# A minibinder against a Nitrosomonadales diguanylate cyclase

The target is a diguanylate cyclase from unclassified Nitrosomonadales.

Target sequence: MAEESEENIKQGLIRENDRGHPDAALHRAAVEGSDMRLKVLHECTPENKHCDMTALDLSLPDGSDSVKEQLSREVARAKRNKLPLSLAMIDIDLFSQVNANYGYSAGNRVIQTLAHLLRQRLREADLIGRYGVEEFAIILNDADGDAAVKVMDNIREDFSRLRQMAEGKEFLVTFSCGVADISRFDDAAKMGDAAEKALNRAKQEGRNRVVLAQEPFDTVDSI

Starting binder: PKKLDDKELEEAADELSEKFSPSMTPEQKDLLMLILNLNMIIAKSKGMTKEEFVSKIEEGVKKI

Backbone model:
Amino acid sequence: MAEESEENIKQGLIRENDRGHPDAALHRAAVEGSDMRLKVLHECTPENKHCDMTALDLSLPDGSDSVKEQLSREVARAKRNKLPLSLAMIDIDLFSQVNANYGYSAGNRVIQTLAHLLRQRLREADLIGRYGVEEFAIILNDADGDAAVKVMDNIREDFSRLRQMAEGKEFLVTFSCGVADISRFDDAAKMGDAAEKALNRAKQEGRNRVVLAQEPFDTVDSI
Amino acid sequence: PKKLDDKELEEAADELSEKFSPSMTPEQKDLLMLILNLNMIIAKSKGMTKEEFVSKIEEGVKKI
């Protein structure tokens, strides 16, 4: 359980740490602009003045423990019912360079854009979690590995074409993705390891791509 | 009213960018691009008419 002071900080936008932290200034500006944007983009209607104001529209709480716990539950359910399920792990390409070149404000807008895109393209049954600053995990219920790769590749292509902006200058950003299929791996831990290895291969093979996890070759471990 | 296809949506976004961008600071241009992207994402997913898209962008610009 997080400490009470951390939960209190997360509940408000006017805490001292929020005001002094680079993310706090961006979060305040994005909430003001994106309060209207979130109302416009998600569930804004003429009758509803108080749309949900969360900056990230994710189905799971932040943190790797929450993602791992939910994955274990979904894997157990899918195996019991013999249903397809895939895990996708995303890492925004060269995110530290985005922050270094364009600042934390630009990096946070990139994260917000990706989270929004995931929410809009994935189905209600799919679960989205953030388990690192620039790392997302998606539990794709009712999708085998080939279907999951197609979905994630479409999202990747759309993201790669969105023009980002910092200090009035446009830039592009991409993500890499690894996918693991429940039919090839025995449990959630093995699926997680496999998706992470596939993600690392996507990065090593040139980034901006989706890689489906495969069984290791006997000679692959030379690196 | 007719919902925008992908090309028409990009054209509308470019028109609105050209309309508002000249009077904006660099930081305001950054927020305008975010507003455009978030609304283009929704419009591609759920559909929007040109009037709806323009209205959403204009309301966002008022808060910049």
């Amino acid at each position: 359980m997080a400490e009470e002071s951390e939960e209190n900080i997360k509940q408000g936008l006017i805490r001292e740490n929020d005001r002094g932290h680079p993310d706090a200034a961006l979060h305040r500006a994005a909430v003001e602009g994106s309060d209207m944007r979130l109302k416009v983009l998600h569930e804004c209607t003429p009758e509803n003045k108080h749309c949900d104001m969360t900056a990230l529209d994710l189905s799971l709480p932040d943190g790797s423990d929450s993602v791992k716990e939910q994955l274990s539950r979904e894997v157990a359910r899918a195996k019991r019912n013999k249903l397809p399920l895939s895990l996708a792990m995303i890492d925004i390409d060269l995110f530290s360079q985005v922050n270094a070149n364009y600042g934390y404000s630009a990096g946070n807008r990139v994260i917000q854009t990706l989270a929004h895109l995931l929410r809009q393209r994935l189905r209600e049954a799919d679960l989205i979690g953030r388990y690192g600053v620039e790392e997302f995990a998606i539990i794709l219920n009712d999708a085998d590995g080939d279907a999951a790769v197609k979905v994630m590749d479409n999202i990747r292509e759309d993201f790669s074409r969105l023009r980002q902006m910092a200090e009035g200058k446009e830039f592009l950003v991409t993500f890499s993705c690894g996918v693991a299929d429940i039919s090839r791996f025995d449990d959630a831990a093995k699926m997680g390891d496999a998706a992470e290895k596939a993600l690392n291969r996507a990065k090593q093979e040139g980034r901006n791509r989706v890689v489906l996890a495969q069984e290791p070759f006997d000679t692959v471990d030379s690196i | 009213p007719k919902k925008l296809d992908d090309k028409e949506l990009e054209e509308a976004a470019d028109e609105l960018s050209e309309k508002f961008s000249p009077s904006m600071t660099p930081e305001q241009k950054d927020l305008l691009m975010l507003i455009l992207n978030l609304n283009m994402i929704i419009a591609k997913s759920k559909g929007m008419t040109k009037e709806e898209f323009v209205s959403k962008i204009e309301e966002g610009v008022k808060k910049i």

All structures and binding effects here come from computational predictions of the complex, not from measurement.

## The central helix and its neighbors

What happens when the binder's central helix, helix 2, takes Leu34Asp, Leu38Phe and Ile41Phe? The mutant ranks far worse, and the starting design remains the running best. Originally, Leu34 rests against target Arg109, Leu38 against target His116, and Ile41 among target His116, Leu117, Gln120 and Leu162. The mutant cannot be placed reliably, so crowding by the two rings is only a guess.

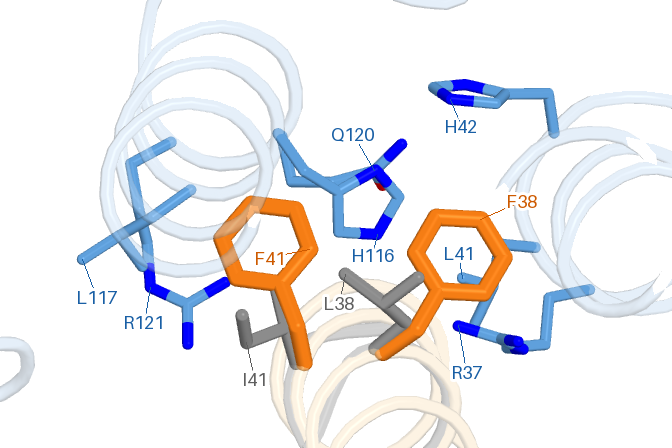
Leu38Phe and Ile41Phe overlaid on the earlier pose near target His116, Leu117 and Gln120, with old side chains gray, new ones orange and target residues blue. In every panel, a dashed line is a polar contact in that particular model; only those that persist from model to model count as bonds in the text.

What about Ser17Phe in helix 1 with Lys63Leu in helix 3? This pair ranks better and becomes the running best. Ser17 has no lasting partner, whereas Phe17 lies against target Met165. Lys63 only grazes target Glu32, whereas Leu63 meets target Ala25 and Ala29 in a shifted pose. Both plausibly bury nonpolar surface, and neither can be credited alone.

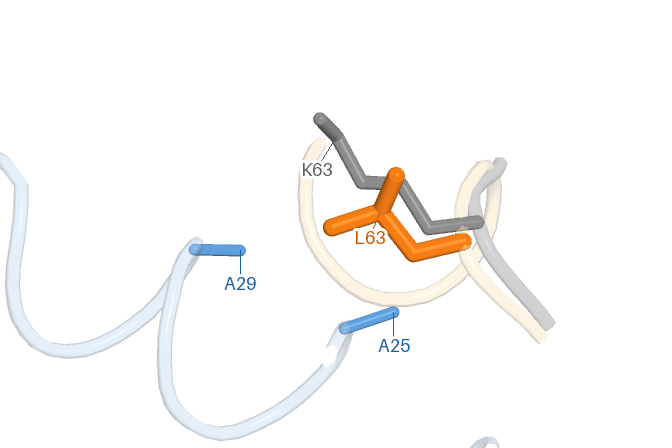
Lys63Leu beside target Ala25 and Ala29, with the old binder overlaid on the new pose.

How does the binder fare with Glu10Ala in helix 1 and Met33Arg in helix 2? They are predicted to destabilize the complex greatly. In the running best, Glu10 forms a salt bridge with target Arg161, and Met33 lies on target Arg163 and Met165. No dependable pose emerges, but losing an acid and adding a base near two arginines may be electrostatically costly.

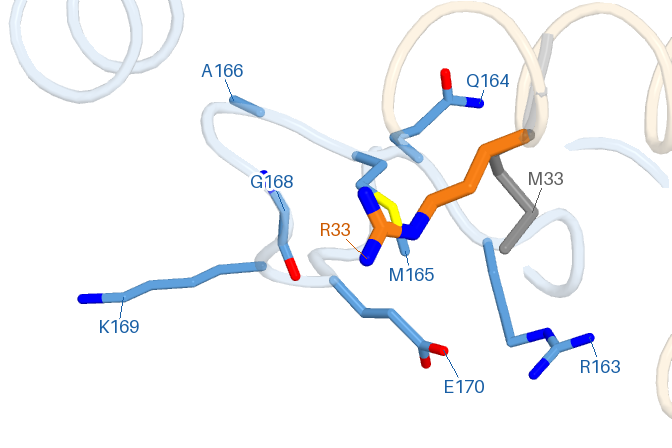
Met33Arg overlaid on the earlier pose near target Arg163 and Met165.

Do Ile35Val and Ile41His help or hurt? They are expected to hurt badly. Ile35 touches target Leu26 beforehand, and Ile41 occupies the site lined by target Leu117 and Leu162. A polar imidazole probably suits those leucines poorly, though the mutant's placement is uncertain and the shorter valine may contribute.

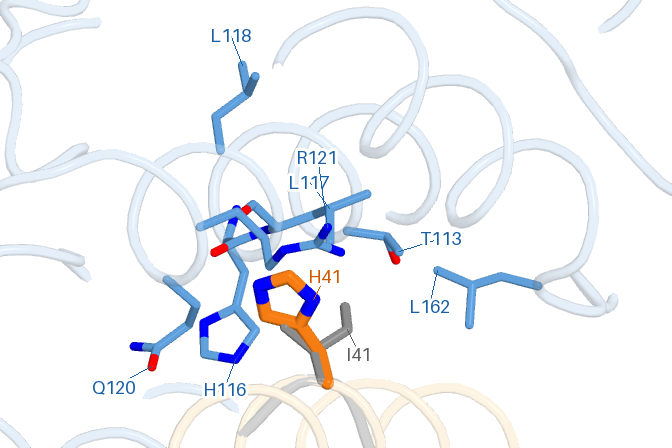
Ile41His overlaid on the earlier pose among target His116, Leu117, Gln120 and Leu162.

## Along target Arg109 to Gln120

Where do Glu27His, Leu34Arg and Ile42Leu, all in helix 2, leave the design? It ranks worse. Binder position 27 has no steady partner either way. Arg34 stays against target Arg109 and hydrogen-bonds to target Gln112, but gives up leucine's contact with target Leu26. Ile42 rests on target His116 and Gln120, while Leu42 merely brushes the latter. The pose shifts and binder Asp30 and Leu38 lose hydrogen bonds, which may outweigh the new one.

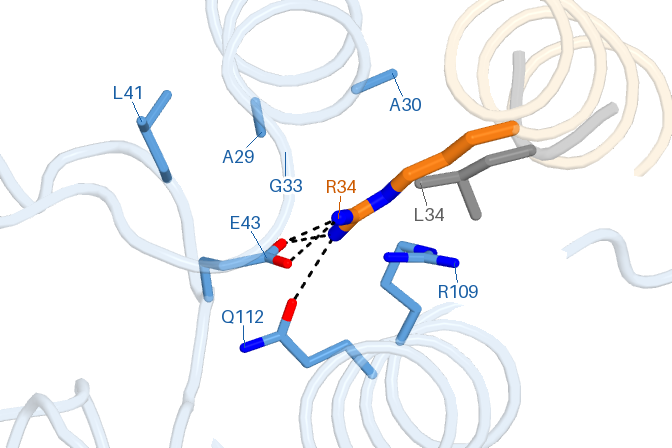
Leu34Arg near target Arg109 and Gln112.

What follows from the polar replacements Leu38Thr and Ile42His? They are expected to reduce affinity. Thr38 preserves leucine's contacts with target His116 and adds target Gly33 as the binder moves. His42, however, loses target His116 and scarcely reaches target Gln120, which suggests a cost at binder position 42 without isolating it.

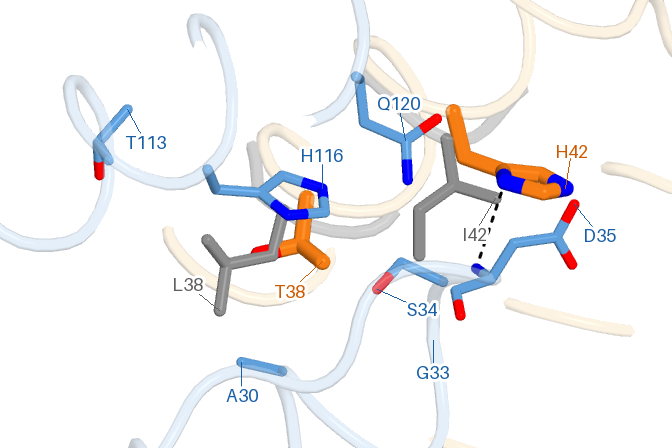
Leu38Thr and Ile42His with target Gly33, His116 and Gln120.

And Glu10Asp, Leu34Ile and Leu63Asn together? This mutant ranks far worse. Asp10 keeps the salt bridge to target Arg161, and Ile34 trades target Leu26 for His27 and Ala30. Asn63 only skims the target's Ala29 and Gly33, giving up leucine's fit on the alanine patch. The pose shifts, and binder Leu38 and Ile42 both lose interactions with target His116. Either set of losses could matter.

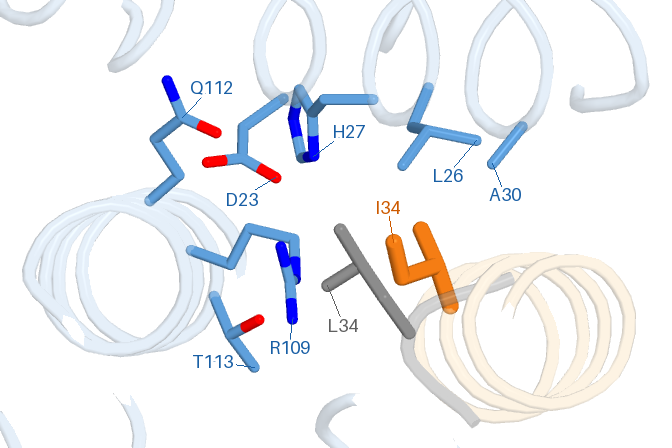
Leu34Ile among target Leu26, His27, Ala30 and Arg109.

## The target's segment around Met165

What do Phe17Tyr and Met33Arg do? They are predicted to destabilize the complex severely. Tyr17 loses phenylalanine's hold on target Met165, while Arg33 keeps that partner but leaves target Arg163. The binder shifts, gaining some contacts but breaking the salt bridge from its Asp14 to target Arg163. Both mutants carrying Arg33 fare badly, consistent with charge repulsion, although neither tests it alone.

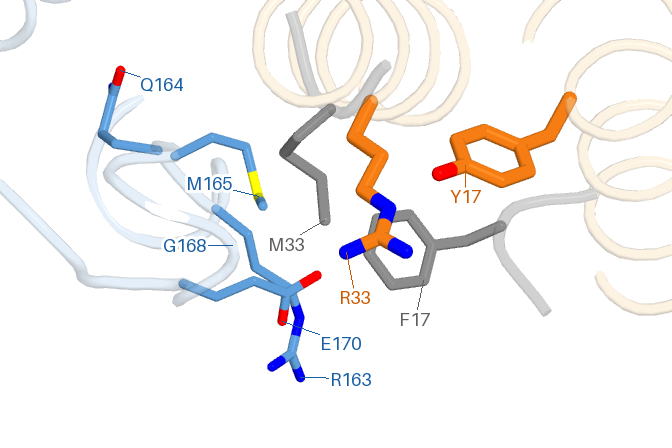
Met33Arg and Phe17Tyr near target Arg163 and Met165.

How about Leu9Val in helix 1 and Pro26Asp early in helix 2? The ranking hardly moves, and the running best stays. Neither residue at binder position 9 engages the target steadily. Asp26 retains proline's contact with target Glu167 and adds target Gly168, which binder Lys29 releases, so the exchange may simply balance.

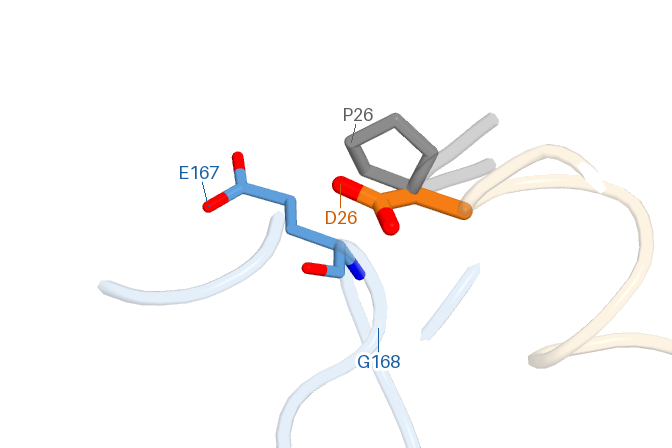
Pro26Asp beside target Glu167 and Gly168.

## Facing the target's helices

What comes of Leu34Tyr, Leu38Met and Ile42Thr? They are expected to enhance affinity, and all three enter the running best. Tyr34 leaves target Leu26, stays against target Arg109, and hydrogen-bonds to target His27 and Gln112. Met38 keeps leucine's contacts with target His116 and also reaches target Thr113. Thr42 swaps isoleucine's packing for a hydrogen bond to that histidine. This partly polar surface seems to suit a mixture of packing and hydrogen bonding.

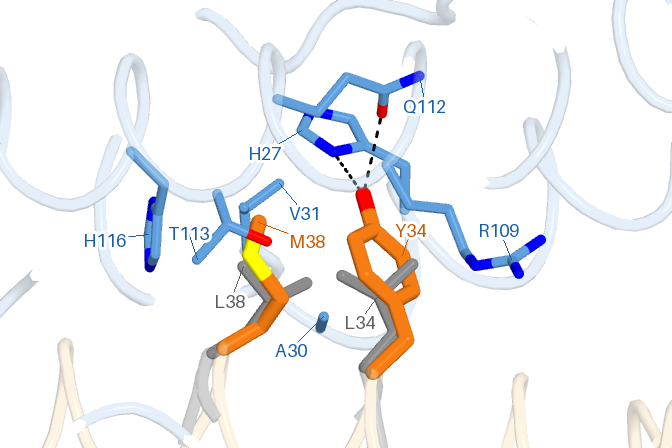
Leu38Met and Leu34Tyr with target His27, Gln112, Thr113 and His116.

What is the effect of Met40Phe in helix 2 with Lys56Arg in helix 3? Predicted stability is about the same, and neither is kept. Phe40 settles against target Leu162, which methionine only grazes, and binder Lys44 gains a salt bridge to target Asp158. Arg56 loses lysine's hydrogen bond to the backbone of target Glu32, perhaps cancelling those gains.

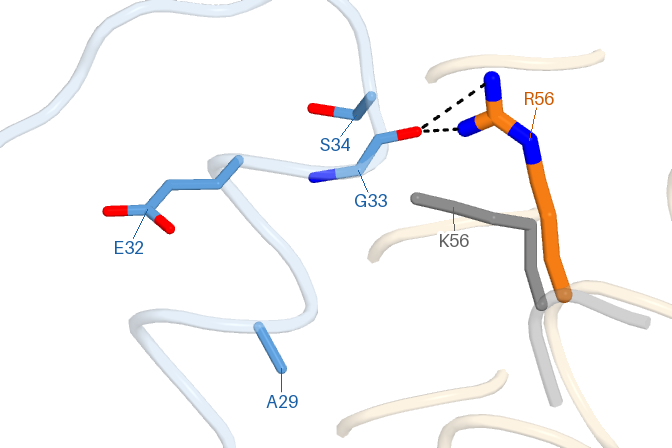
Lys56Arg near target Glu32 and Gly33.

How do Leu31His and Ile35Met compare with the running best? They rank about level with it and are set aside. His31 maintains leucine's contact with target Leu26, adds target Pro22 and hydrogen-bonds to target Asp23. Binder position 35 now has no steady partner with either side chain. The contacts do not explain the lack of benefit.

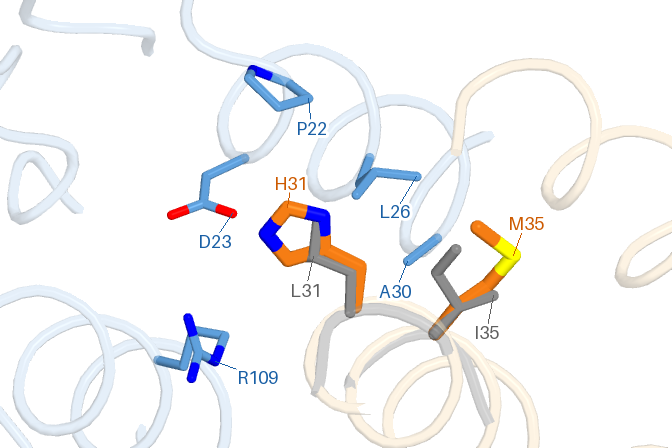
Leu31His and Ile35Met near target Pro22, Asp23 and Leu26.

What if Tyr34Leu and Met38Leu restore the two leucines? Expected affinity is essentially unchanged, and the running best stands. The hydrogen bonds to target His27 and Gln112 disappear, as does the contact with target Thr113, while a shift lets binder Asp30 lean on target Arg109 again. Of the earlier trio only Thr42 remains, suggesting that it can sustain the gain.

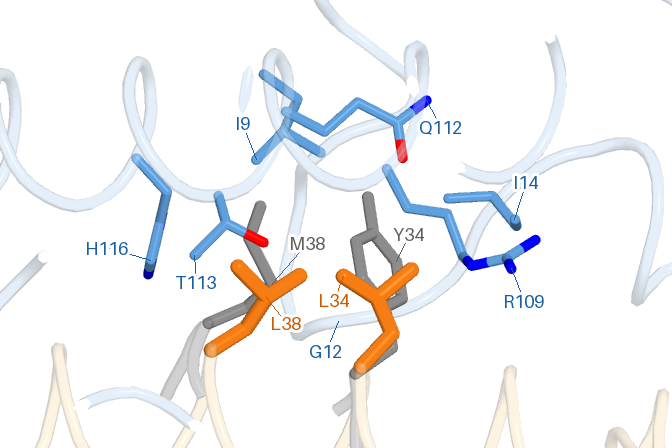
Met38Leu and Tyr34Leu with target Arg109, Gln112, Thr113 and His116.

Which way do Lys29Glu and Leu31Met move the design? They are expected neither to help nor to hurt, and are not carried forward. Binder position 29 only brushes target Met165 and Gly168 with either charge, which may explain its tolerance. Met31 keeps target Leu26 and adds target Arg109 without evident benefit.

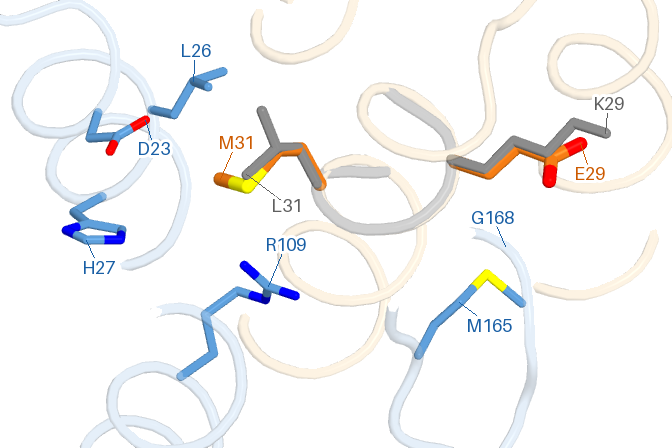
Leu31Met and Lys29Glu near target Leu26, Arg109, Met165 and Gly168.

What of Pro26Leu, Tyr34Phe and Thr42Ile? The mutant ranks about the same and is not adopted. Binder Leu26 touches target Glu167 but lacks the earlier backbone hydrogen bond to target Gly168. Phe34 lies on target Arg109 and Gln112 without tyrosine's hydrogen bonds. Ile42 exchanges threonine's hydrogen bond for packing against target Ser34, His116 and Gln120. Packing may compensate here, so Thr42 does not appear indispensable.

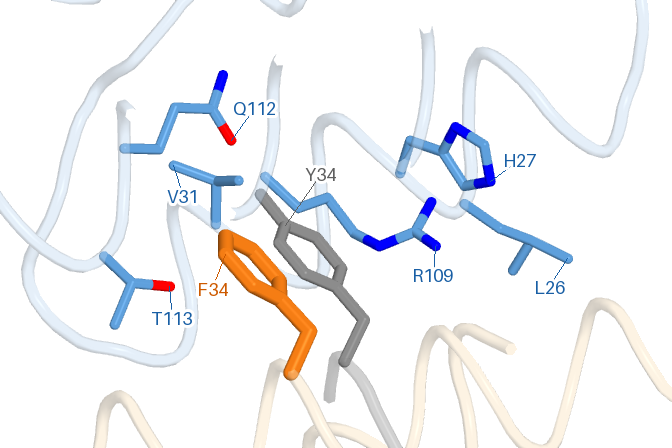
Tyr34Phe near target His27, Arg109 and Gln112.

## Around target Leu117 and Leu162

How does the complex respond to Tyr34Gln and Ile41His, with Gly60Met in helix 3? Affinity is expected to fall sharply. The replacements remove the tyrosine that bonds to target His27 and Gln112 and the isoleucine seated by target Leu117 and Leu162, while Gly60 has no steady contact to lose. No trustworthy pose shows what follows. Still, every mutant replacing Ile41 ranks far worse, which points toward that position without proving it.

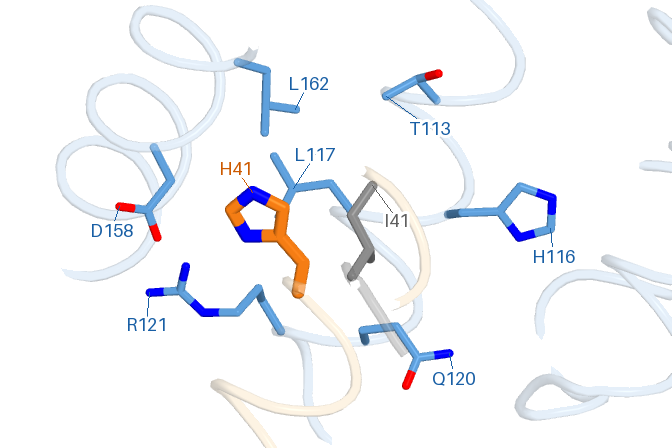
Ile41His among target His116, Leu117, Gln120 and Leu162.

What happens with the aromatic replacements Glu10Phe, Asn37Phe and Lys46Tyr? They are expected to hurt greatly, and the binder finds no reliable placement. Beforehand, Glu10 and Lys46 only skim target Arg161 and Gln120, respectively. Asn37, midway along helix 2, rests on target Leu162 and hydrogen-bonds to the backbone of target Arg163. Phenylalanine is bulkier and its side chain cannot make that bond, so Asn37Phe is the likeliest cause.

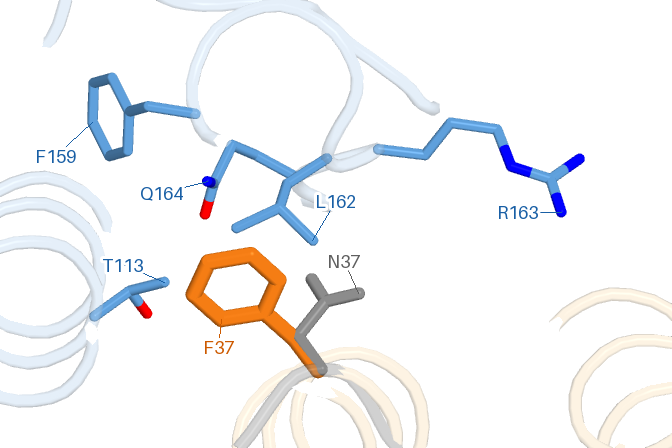
Asn37Phe overlaid on the earlier pose near target Leu162 and Arg163.

## The whole interface

The overall best carries Ser17Phe, Leu34Tyr, Leu38Met, Ile42Thr and Lys63Leu. It ranks far better than the start, and its interface is confidently predicted.

Final binder: PKKLDDKELEEAADELFEKFSPSMTPEQKDLLMYILNMNMITAKSKGMTKEEFVSKIEEGVKLI

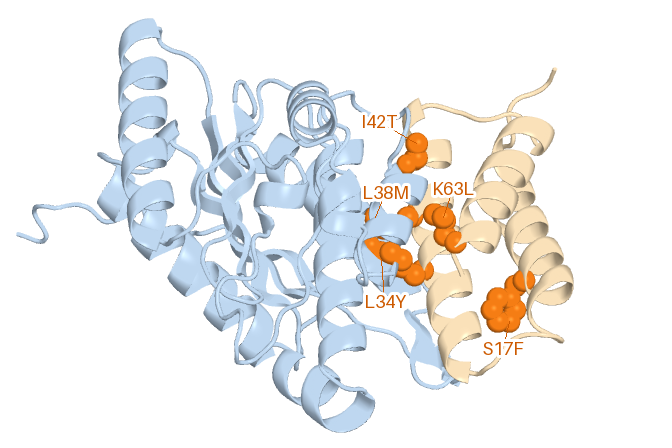
The final complex, with the target pale blue, the binder pale orange and side chains that differ from the start as orange spheres.

What, then, does this target want? The predictions favor an interface carried by binder helix 2, with aliphatic Ile41 against target Leu117 and Leu162, Asn37 bonding to the backbone of target Arg163, and uncharged Met33 on target Met165. Binder Asp30 pairs with target Arg109 and the backbone of target Ala166 to Gly168, and binder Asp14 pairs with target Arg163, though neither acid is tested by replacement.

On the binder's flanking helices, the predictions favor nonpolar Phe17 and Leu63 as a pair, although Leu63 is not among the final model's steady contacts. Binder positions 34, 38 and 42 accept several combinations: Tyr34, Met38 and Thr42 do well, as do two leucines with Thr42, or Phe34 and Met38 with Ile42. Binder positions 26, 29 and 31 are tolerant.

Judging from combined replacements, the predictions argue against rings at binder positions 37 and 41, arginine at 33, a charge at 34, and changes that pull position 42 away from target His116.